# Side-chain swaps in a nanobody designed against a cupin

Our target is a cupin from Pseudomonadota: MEVRWYAPRGVDAQTPHDRDELYVVMSGEGWFVNGDSRERFEAGDILFVPANVEHRFEEFSDDFGTWVIFYGPIGGETAGG

Our starting nanobody, numbered sequentially: QVQLQESGGGLVQAGGSLRLSCAASGITIKYYAVAWYRQTPGKQRERIAIINYRGQTSYVDSVKGRFTISRDDAKNTMYLQMNSLIPEDTAVYYCNLLIDRGPYEEHFWGRGTQVTVSS

Predicted starting complex, target first:
């Protein structure tokens, strides 16, 4: 399990990652694209992204910051696994 | 080995234009974000433009409307078009490849190219 502080500015430059991840939003607000969804987020939100799913933060405030928790196996957790 | 090679720097008069190129080898850039930084003596390297793999861009205010970052993934090359140059744009310009490994980010840098804008 790895934990990273993530505070992008301007554009979110990340790409899909090969493990499941959780965002724990500590500050800021904006939009979060997660696969086919695009929804508002704010401080206090927990956002889950399955492994290999395209995701990015958009139109986020200048004070945006989040913890990211990468966990589980490569390819993500699967049913029965 | 990942290598980045800048070109296109030089001396230009204020109001002029330059186009910087950055050719990458040892990796296909189309999957990653690429950026331009600049540095003046005694100051920290500053990111001035970035383009992610989806083509979304961001610029610092001092270059907005004058500089344009672009990428040609077929040529494995990125560019910085610099218009309406002013003496304050004088700096060493570096290209940067950002590989987001998830838990950590990996950065690759070119050697830099000097841009000098005379008044």

All structures and binding effects here come from computation, not measurement.

## Trial 1: Tyr31→Val

We begin in CDR1 with Tyr31→Val, which is predicted to be tolerated. Either side chain only grazes target Thr15, so the aromatic ring seems to contribute little. The starting design remains our reference, the best so far.

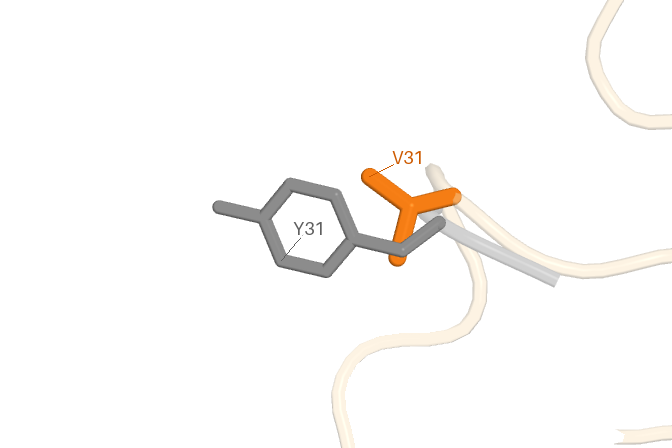
Tyr31→Val, with the old side chain gray and the new orange; target residues, blue elsewhere, are too distant to draw. Each close-up shows one of several predicted models, with close polar atoms joined by dashes; the discussion ignores those that don't recur across predictions.

## Trial 2: Pro103→Ile

With Pro103→Ile in CDR3, computed binding goes up. Proline rests against target Glu2 and Phe70; isoleucine also reaches Val3 and Arg4, so its branched hydrocarbon may cover these strands better. Nearby, binder Asp100 trades its salt bridge to target Arg4 for a hydrogen bond to the Thr15 backbone. This becomes the reference.

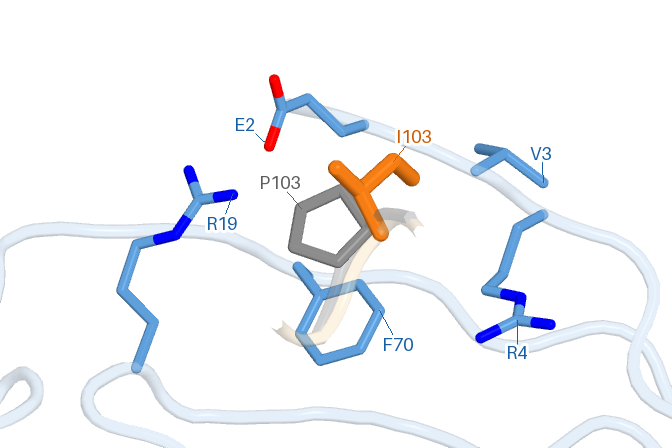
Pro103→Ile with target Glu2, Val3, Arg4, Arg19 and Phe70.

## Trial 3: Arg101→Ser

Next door, Arg101→Ser is predicted to be very damaging. The arginine has no stable target contact, and serine merely brushes target His17. But binder Asp100 lets go of target Thr15 and His17 and returns to Arg4. Perhaps the arginine helps position its neighbor, and we keep it.

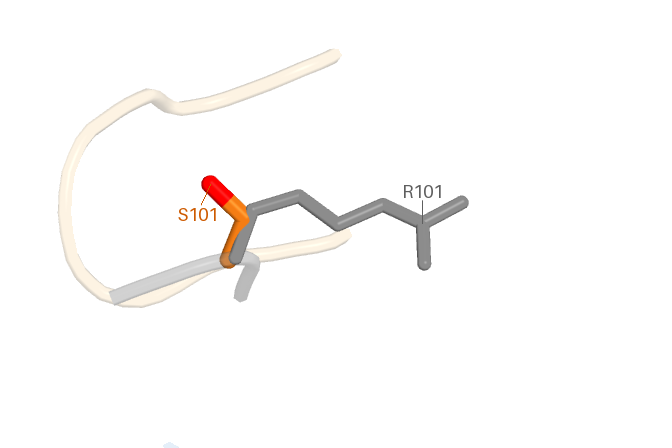
Arg101→Ser, with no target residue near enough to draw.

## Trial 4: Tyr31→Arg/Arg54→Gln

The pair Tyr31→Arg/Arg54→Gln is predicted to be advantageous. Binder position 31 stays peripheral. In CDR2, Arg54 forms a salt bridge with target Glu54 but sits near the like charge of target Arg56. Neutral glutamine gives up the bridge and lies against that arginine, while binder Tyr53 settles against Glu54. Less repulsion is a plausible explanation, though neither swap is isolated. Both enter the reference.

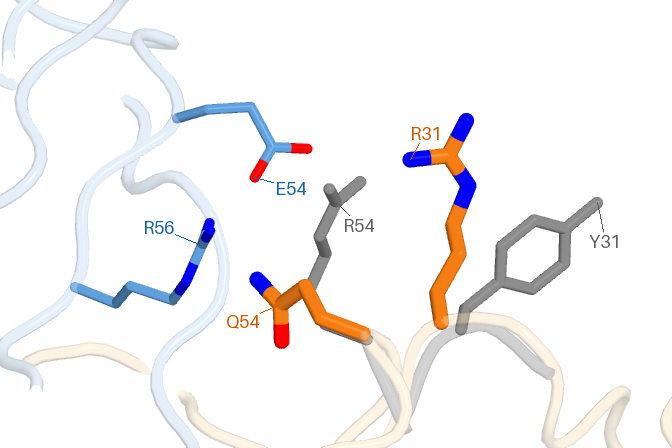
Tyr31→Arg/Arg54→Gln with target Glu54 and Arg56.

## Trial 5: Leu98→Phe/Tyr104→Ser/Glu105→Leu

Computed binding drops sharply with Leu98→Phe/Tyr104→Ser/Glu105→Leu, all in CDR3. Phenylalanine keeps leucine's contact with target Ala13, serine loses tyrosine's faint touch on Arg4, and Leu105 leans against that arginine without offering an opposite charge. Binder Asp100 again leaves target Thr15 for Arg4, suggesting a rearranged loop. We keep none of these.

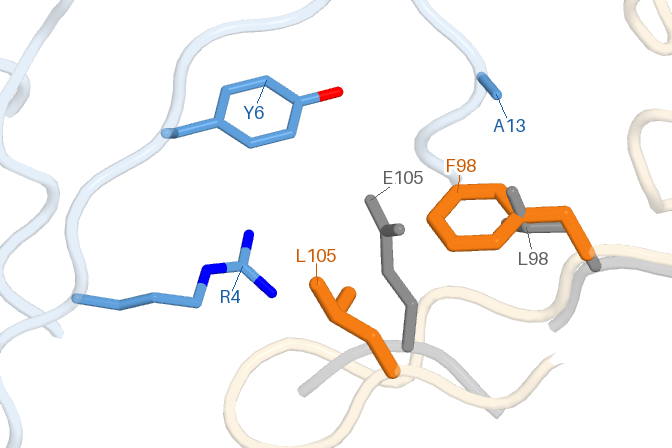
Leu98→Phe and Glu105→Leu with target Arg4, Tyr6 and Ala13.

## Trial 6: Ile50→Tyr/Asn52→Met/Glu105→Ile

Ile50→Tyr/Asn52→Met/Glu105→Ile is predicted to be severely damaging, and the model cannot place the binder reliably. In the reference, which stands, CDR2's Ile50 meets target Val11 and Asn52 hydrogen-bonds to the Asp12 backbone. Tyrosine may crowd that loop, and methionine cannot replace an amide's hydrogen bonding.

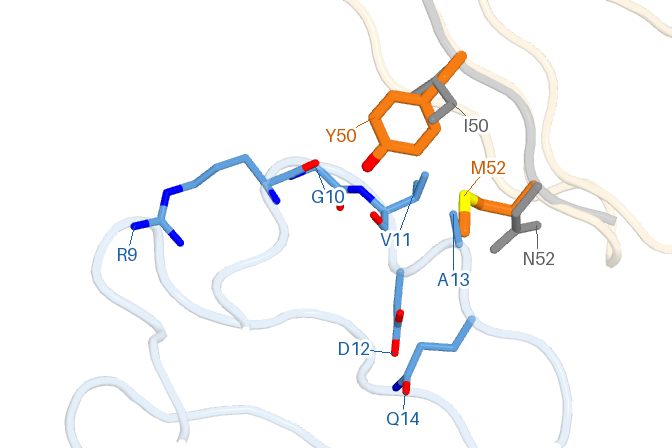
Ile50→Tyr and Asn52→Met laid onto the reference pose, beside the target loop from Arg9 to Gln14.

## Trial 7: Arg101→Ser

On the current reference, Arg101→Ser again sends computed binding far down. Binder Asp100 and Glu105 both gain salt bridges to target Arg4, but Asp100 loses the Thr15 backbone. Extra salt bridges, you see, need not mean a better design. Arg101 stays.

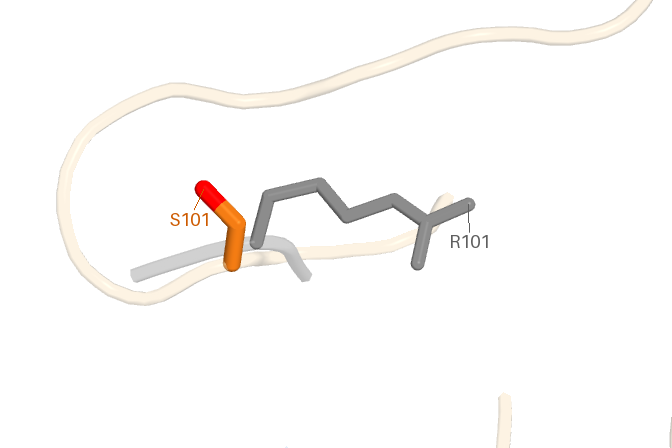
Arg101→Ser, with no target residue in drawing range.

## Trial 8: Asn52→Leu/Asp100→Asn

For Asn52→Leu/Asp100→Asn, the prediction is heavy damage, with no dependable binding geometry. Leucine's side chain cannot hydrogen-bond to target Asp12, and asparagine removes the charge from a residue that engages target Gln14, Thr15 and His17. Either could be responsible, and we discard both.

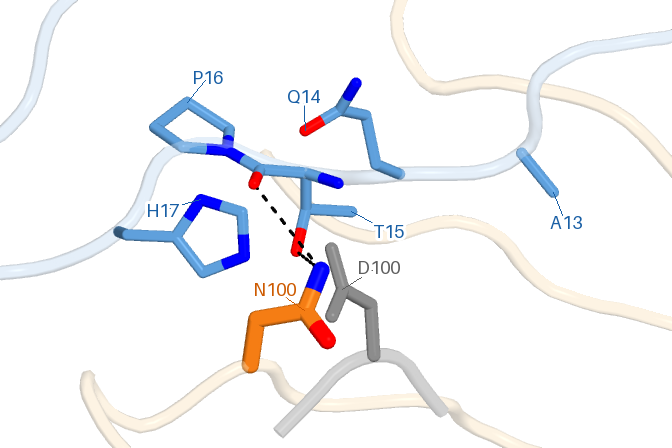
Asp100→Asn with target Ala13, Gln14, Thr15, Pro16 and His17.

## Trial 9: Arg31→Lys

Arg31→Lys leaves computed binding essentially unchanged. Both positive side chains just skim target Thr15, as tyrosine and valine do, which suggests a permissive edge position. The reference keeps arginine.

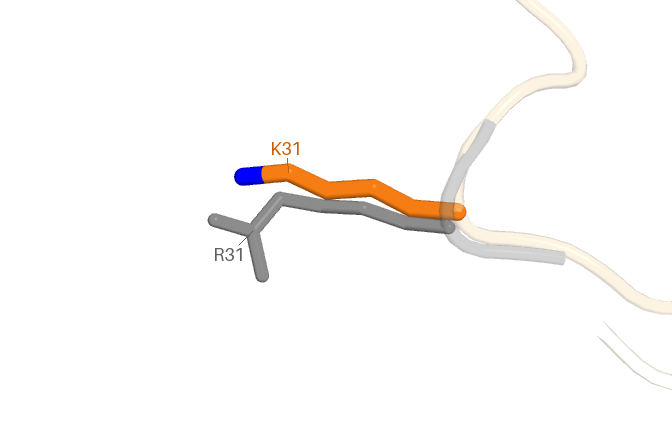
Arg31→Lys, with no target residue close enough to show.

## Trial 10: Gln54→Ser/Ile103→Phe

Computed binding falls steeply with Gln54→Ser/Ile103→Phe. The shorter serine hardly reaches target Arg56. Phenylalanine meets target Glu2 and Phe70 just as isoleucine does, and binder Glu105 gains a salt bridge to Arg4. These contacts do not readily explain so large a loss. The reference holds.

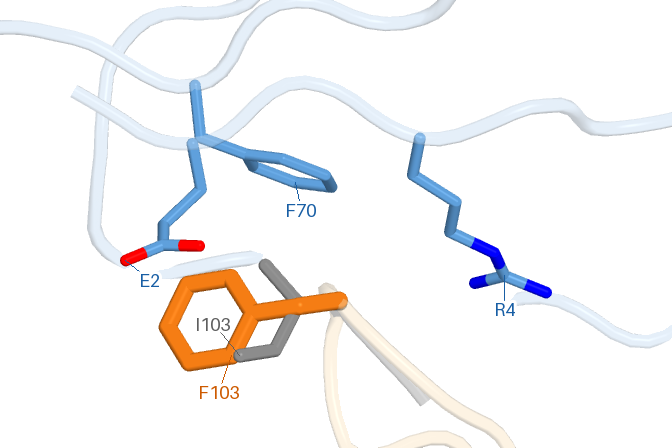
Ile103→Phe with target Glu2, Arg4 and Phe70.

## Trial 11: Arg31→Glu/Ser58→Asn/Leu98→His

The combination Arg31→Glu/Ser58→Asn/Leu98→His is predicted to be highly damaging and leaves the binder's placement uncertain. It reverses a peripheral charge, enlarges the CDR2 serine against target Gly10, and puts a polar ring in place of the leucine against target Ala13. A poorer fit to that loop is possible, but we cannot assign blame. All are dropped.

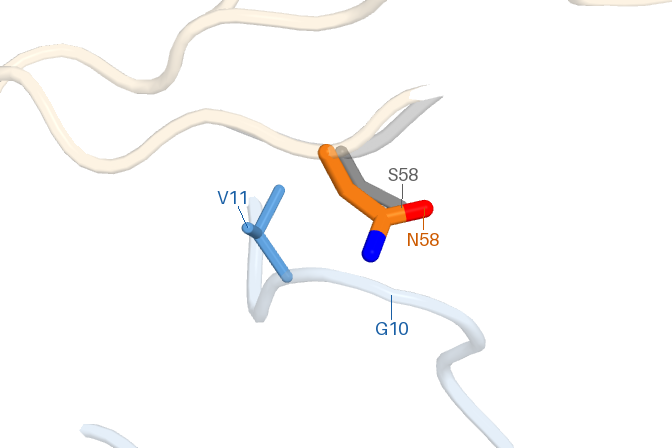
Ser58→Asn with target Gly10 and Val11.

## Trial 12: Asp100→Tyr/Ile103→Val

With Asp100→Tyr/Ile103→Val, computed binding goes down a long way, and no convincing complex emerges. A bulky ring replaces the small carboxylate that bonds to target Thr15 and His17, while valine may cover less of target Glu2 and Phe70. We stay with the reference.

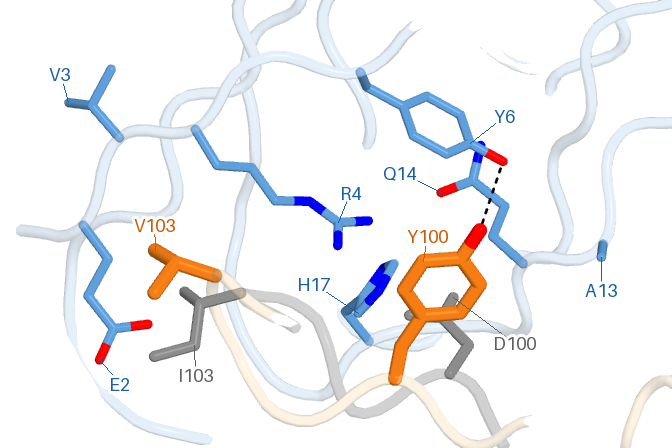
Asp100→Tyr/Ile103→Val with target residues including Glu2, Arg4, Gln14 and His17.

## Trial 13: Tyr53→Arg/Asp100→Asn/Tyr104→Arg

Tyr53→Arg/Asp100→Asn/Tyr104→Arg is predicted to do major damage. Arg53 replaces tyrosine's hydrogen bond to target Glu54 with a salt bridge, and position 104 remains marginal. Asn100 holds target Gln14 and Thr15 and bonds to Tyr6, but loses His17. That loss may matter, as may added positive charge near the target's arginines. Nothing carries forward.

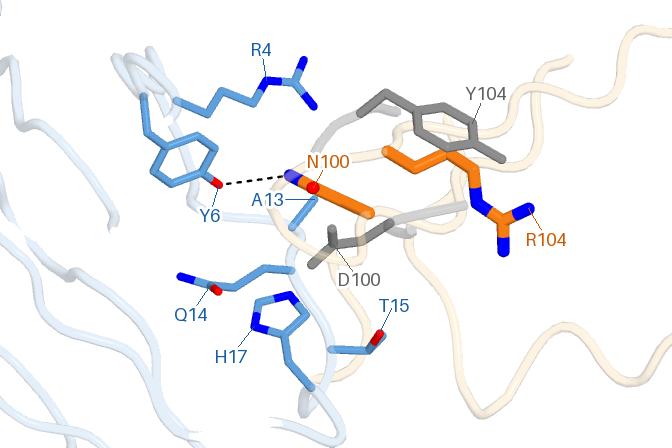
Asp100→Asn and Tyr104→Arg with target residues including Arg4, Tyr6, Thr15 and His17.

## Trial 14: Arg31→Gln/Thr57→Leu/Asp100→Asn

We see a large fall in computed binding for Arg31→Gln/Thr57→Leu/Asp100→Asn, which the model cannot dock with confidence. In the unchanged reference, Arg31 and CDR2's Thr57 only graze target Thr15 and Val11, respectively. Suspicion therefore falls on losing the well-connected Asp100, without proof.

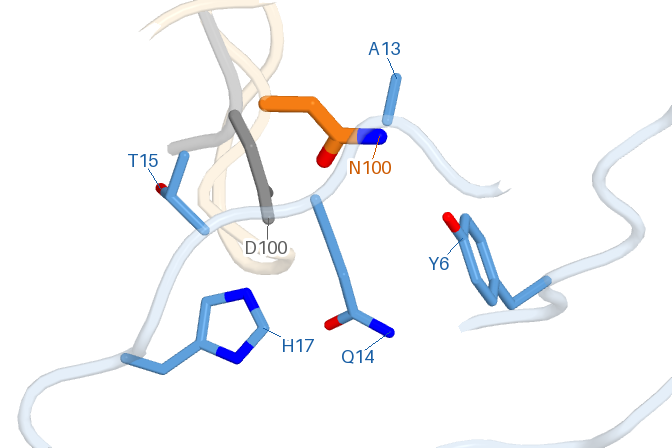
Asp100→Asn with target Tyr6, Ala13, Gln14, Thr15 and His17.

## Trial 15: Tyr53→Ala/Asp100→Ser

Tyr53→Ala/Asp100→Ser is predicted to be strongly damaging. Alanine gives up tyrosine's contacts with target Thr15 and Glu54. Serine retains only a backbone-to-backbone bond with Thr15, and binder Gly102 loses its hydrogen bond to target Arg4. CDR3's grip appears to loosen, and we keep neither swap.

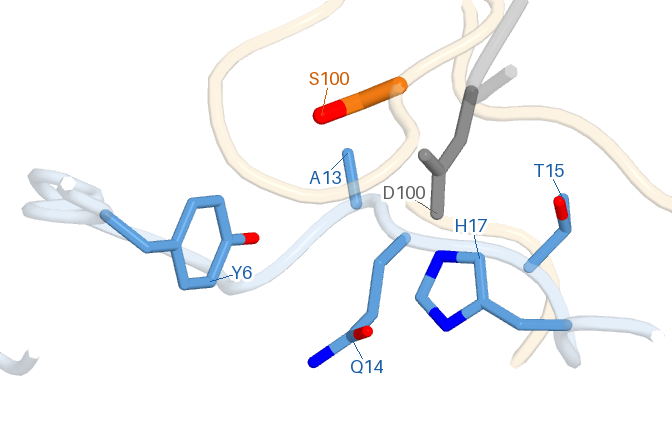
Asp100→Ser with target Tyr6, Ala13, Gln14, Thr15 and His17.

## Trial 16: Tyr32→His/Tyr53→Gly/Glu105→Asp

Computed binding rises with Tyr32→His/Tyr53→Gly/Glu105→Asp. In CDR1, histidine lightly touches target Thr15, where tyrosine has no lasting contact. Glycine abandons target Thr15 and Glu54, so binder Tyr53 is dispensable here, which points toward Asp100 in the previous trial. Asp105 turns glutamate's glancing contact with target Arg4 into a salt bridge. That may help, though such a bridge does not rescue trials 7 and 10. All three swaps join the reference.

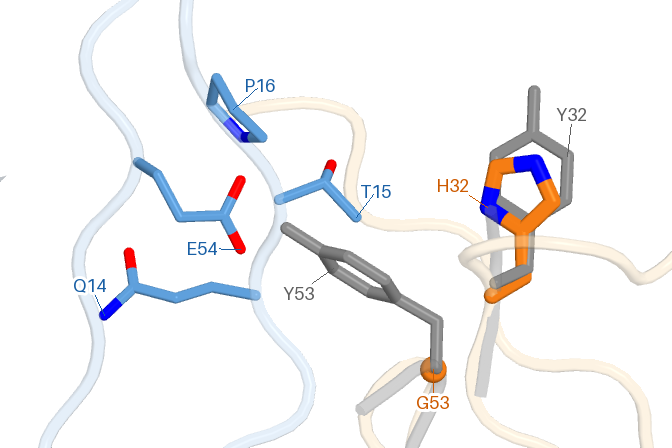
Tyr32→His and Tyr53→Gly with target Gln14, Thr15, Pro16 and Glu54.

## Trial 17: Ala33→Leu/Asp100→Leu

The prediction for Ala33→Leu/Asp100→Leu is severe damage, with no trustworthy placement. CDR1's small Ala33 sits against target Ala13, where leucine may not fit, and Leu100 has no polar group to offer target Thr15 or His17. The reference stands.

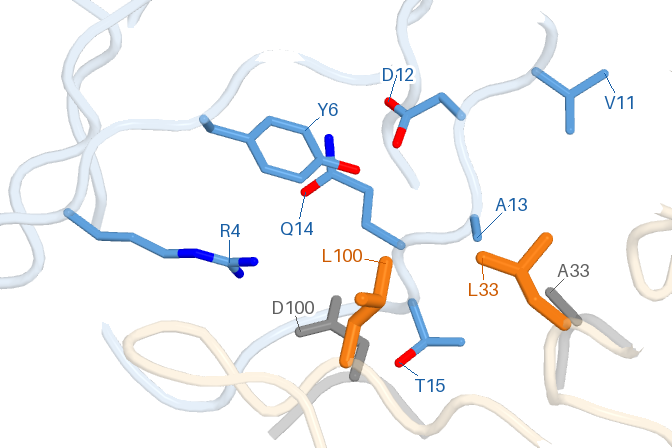
Ala33→Leu/Asp100→Leu laid onto the reference pose, with target Arg4, Tyr6 and Val11 through Thr15.

## What this target wants

Our best design carries Tyr31→Arg/Tyr32→His/Tyr53→Gly/Arg54→Gln/Pro103→Ile/Glu105→Asp. Its predicted binding is far better than the start's, with moderate confidence in the modelled interface.

Its sequence is: QVQLQESGGGLVQAGGSLRLSCAASGITIKRHAVAWYRQTPGKQRERIAIINGQGQTSYVDSVKGRFTISRDDAKNTMYLQMNSLIPEDTAVYYCNLLIDRGIYDEHFWGRGTQVTVSS

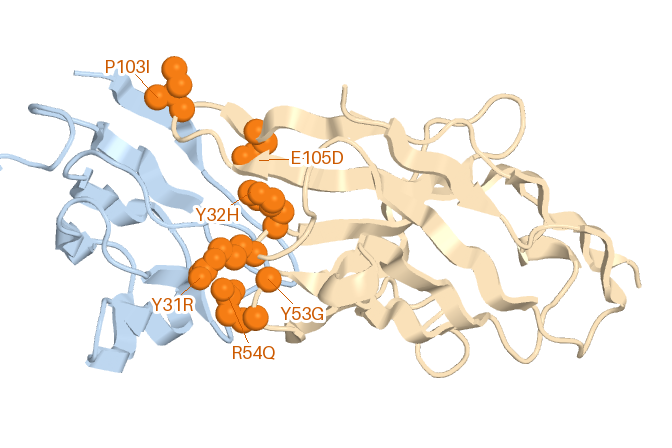
The final complex, with the target pale blue, the binder pale orange and side chains that differ from the start as orange spheres.

Along the target loop from Arg9 to Ala13, the predictions favor keeping the binder's close fit: small Ala33 and Ser58, aliphatic Ile50 and Leu98, and framework Arg47 and CDR2 Asn52 for hydrogen bonds to the target backbone.

In CDR3, they favor Asp100 facing target Gln14, Thr15 and His17. Every variant replacing it fares far worse, though always alongside other swaps. The single swaps support keeping Arg101 beside it and placing Ile103 against target Glu2 and Phe70. Binder Gly102's backbone and acidic Asp105 engage target Arg4.

Near target Arg56, the favored design has neutral Gln54, while binder Gln56 hydrogen-bonds to target Glu58. Binder position 31 accepts varied side chains, and position 53 can do without its ring.

So the predictions suggest avoiding extra bulk against the target loop, positive charge beside target Arg56, and swaps that pull binder Asp100 away from target Thr15 and His17, even when they bring a new salt bridge.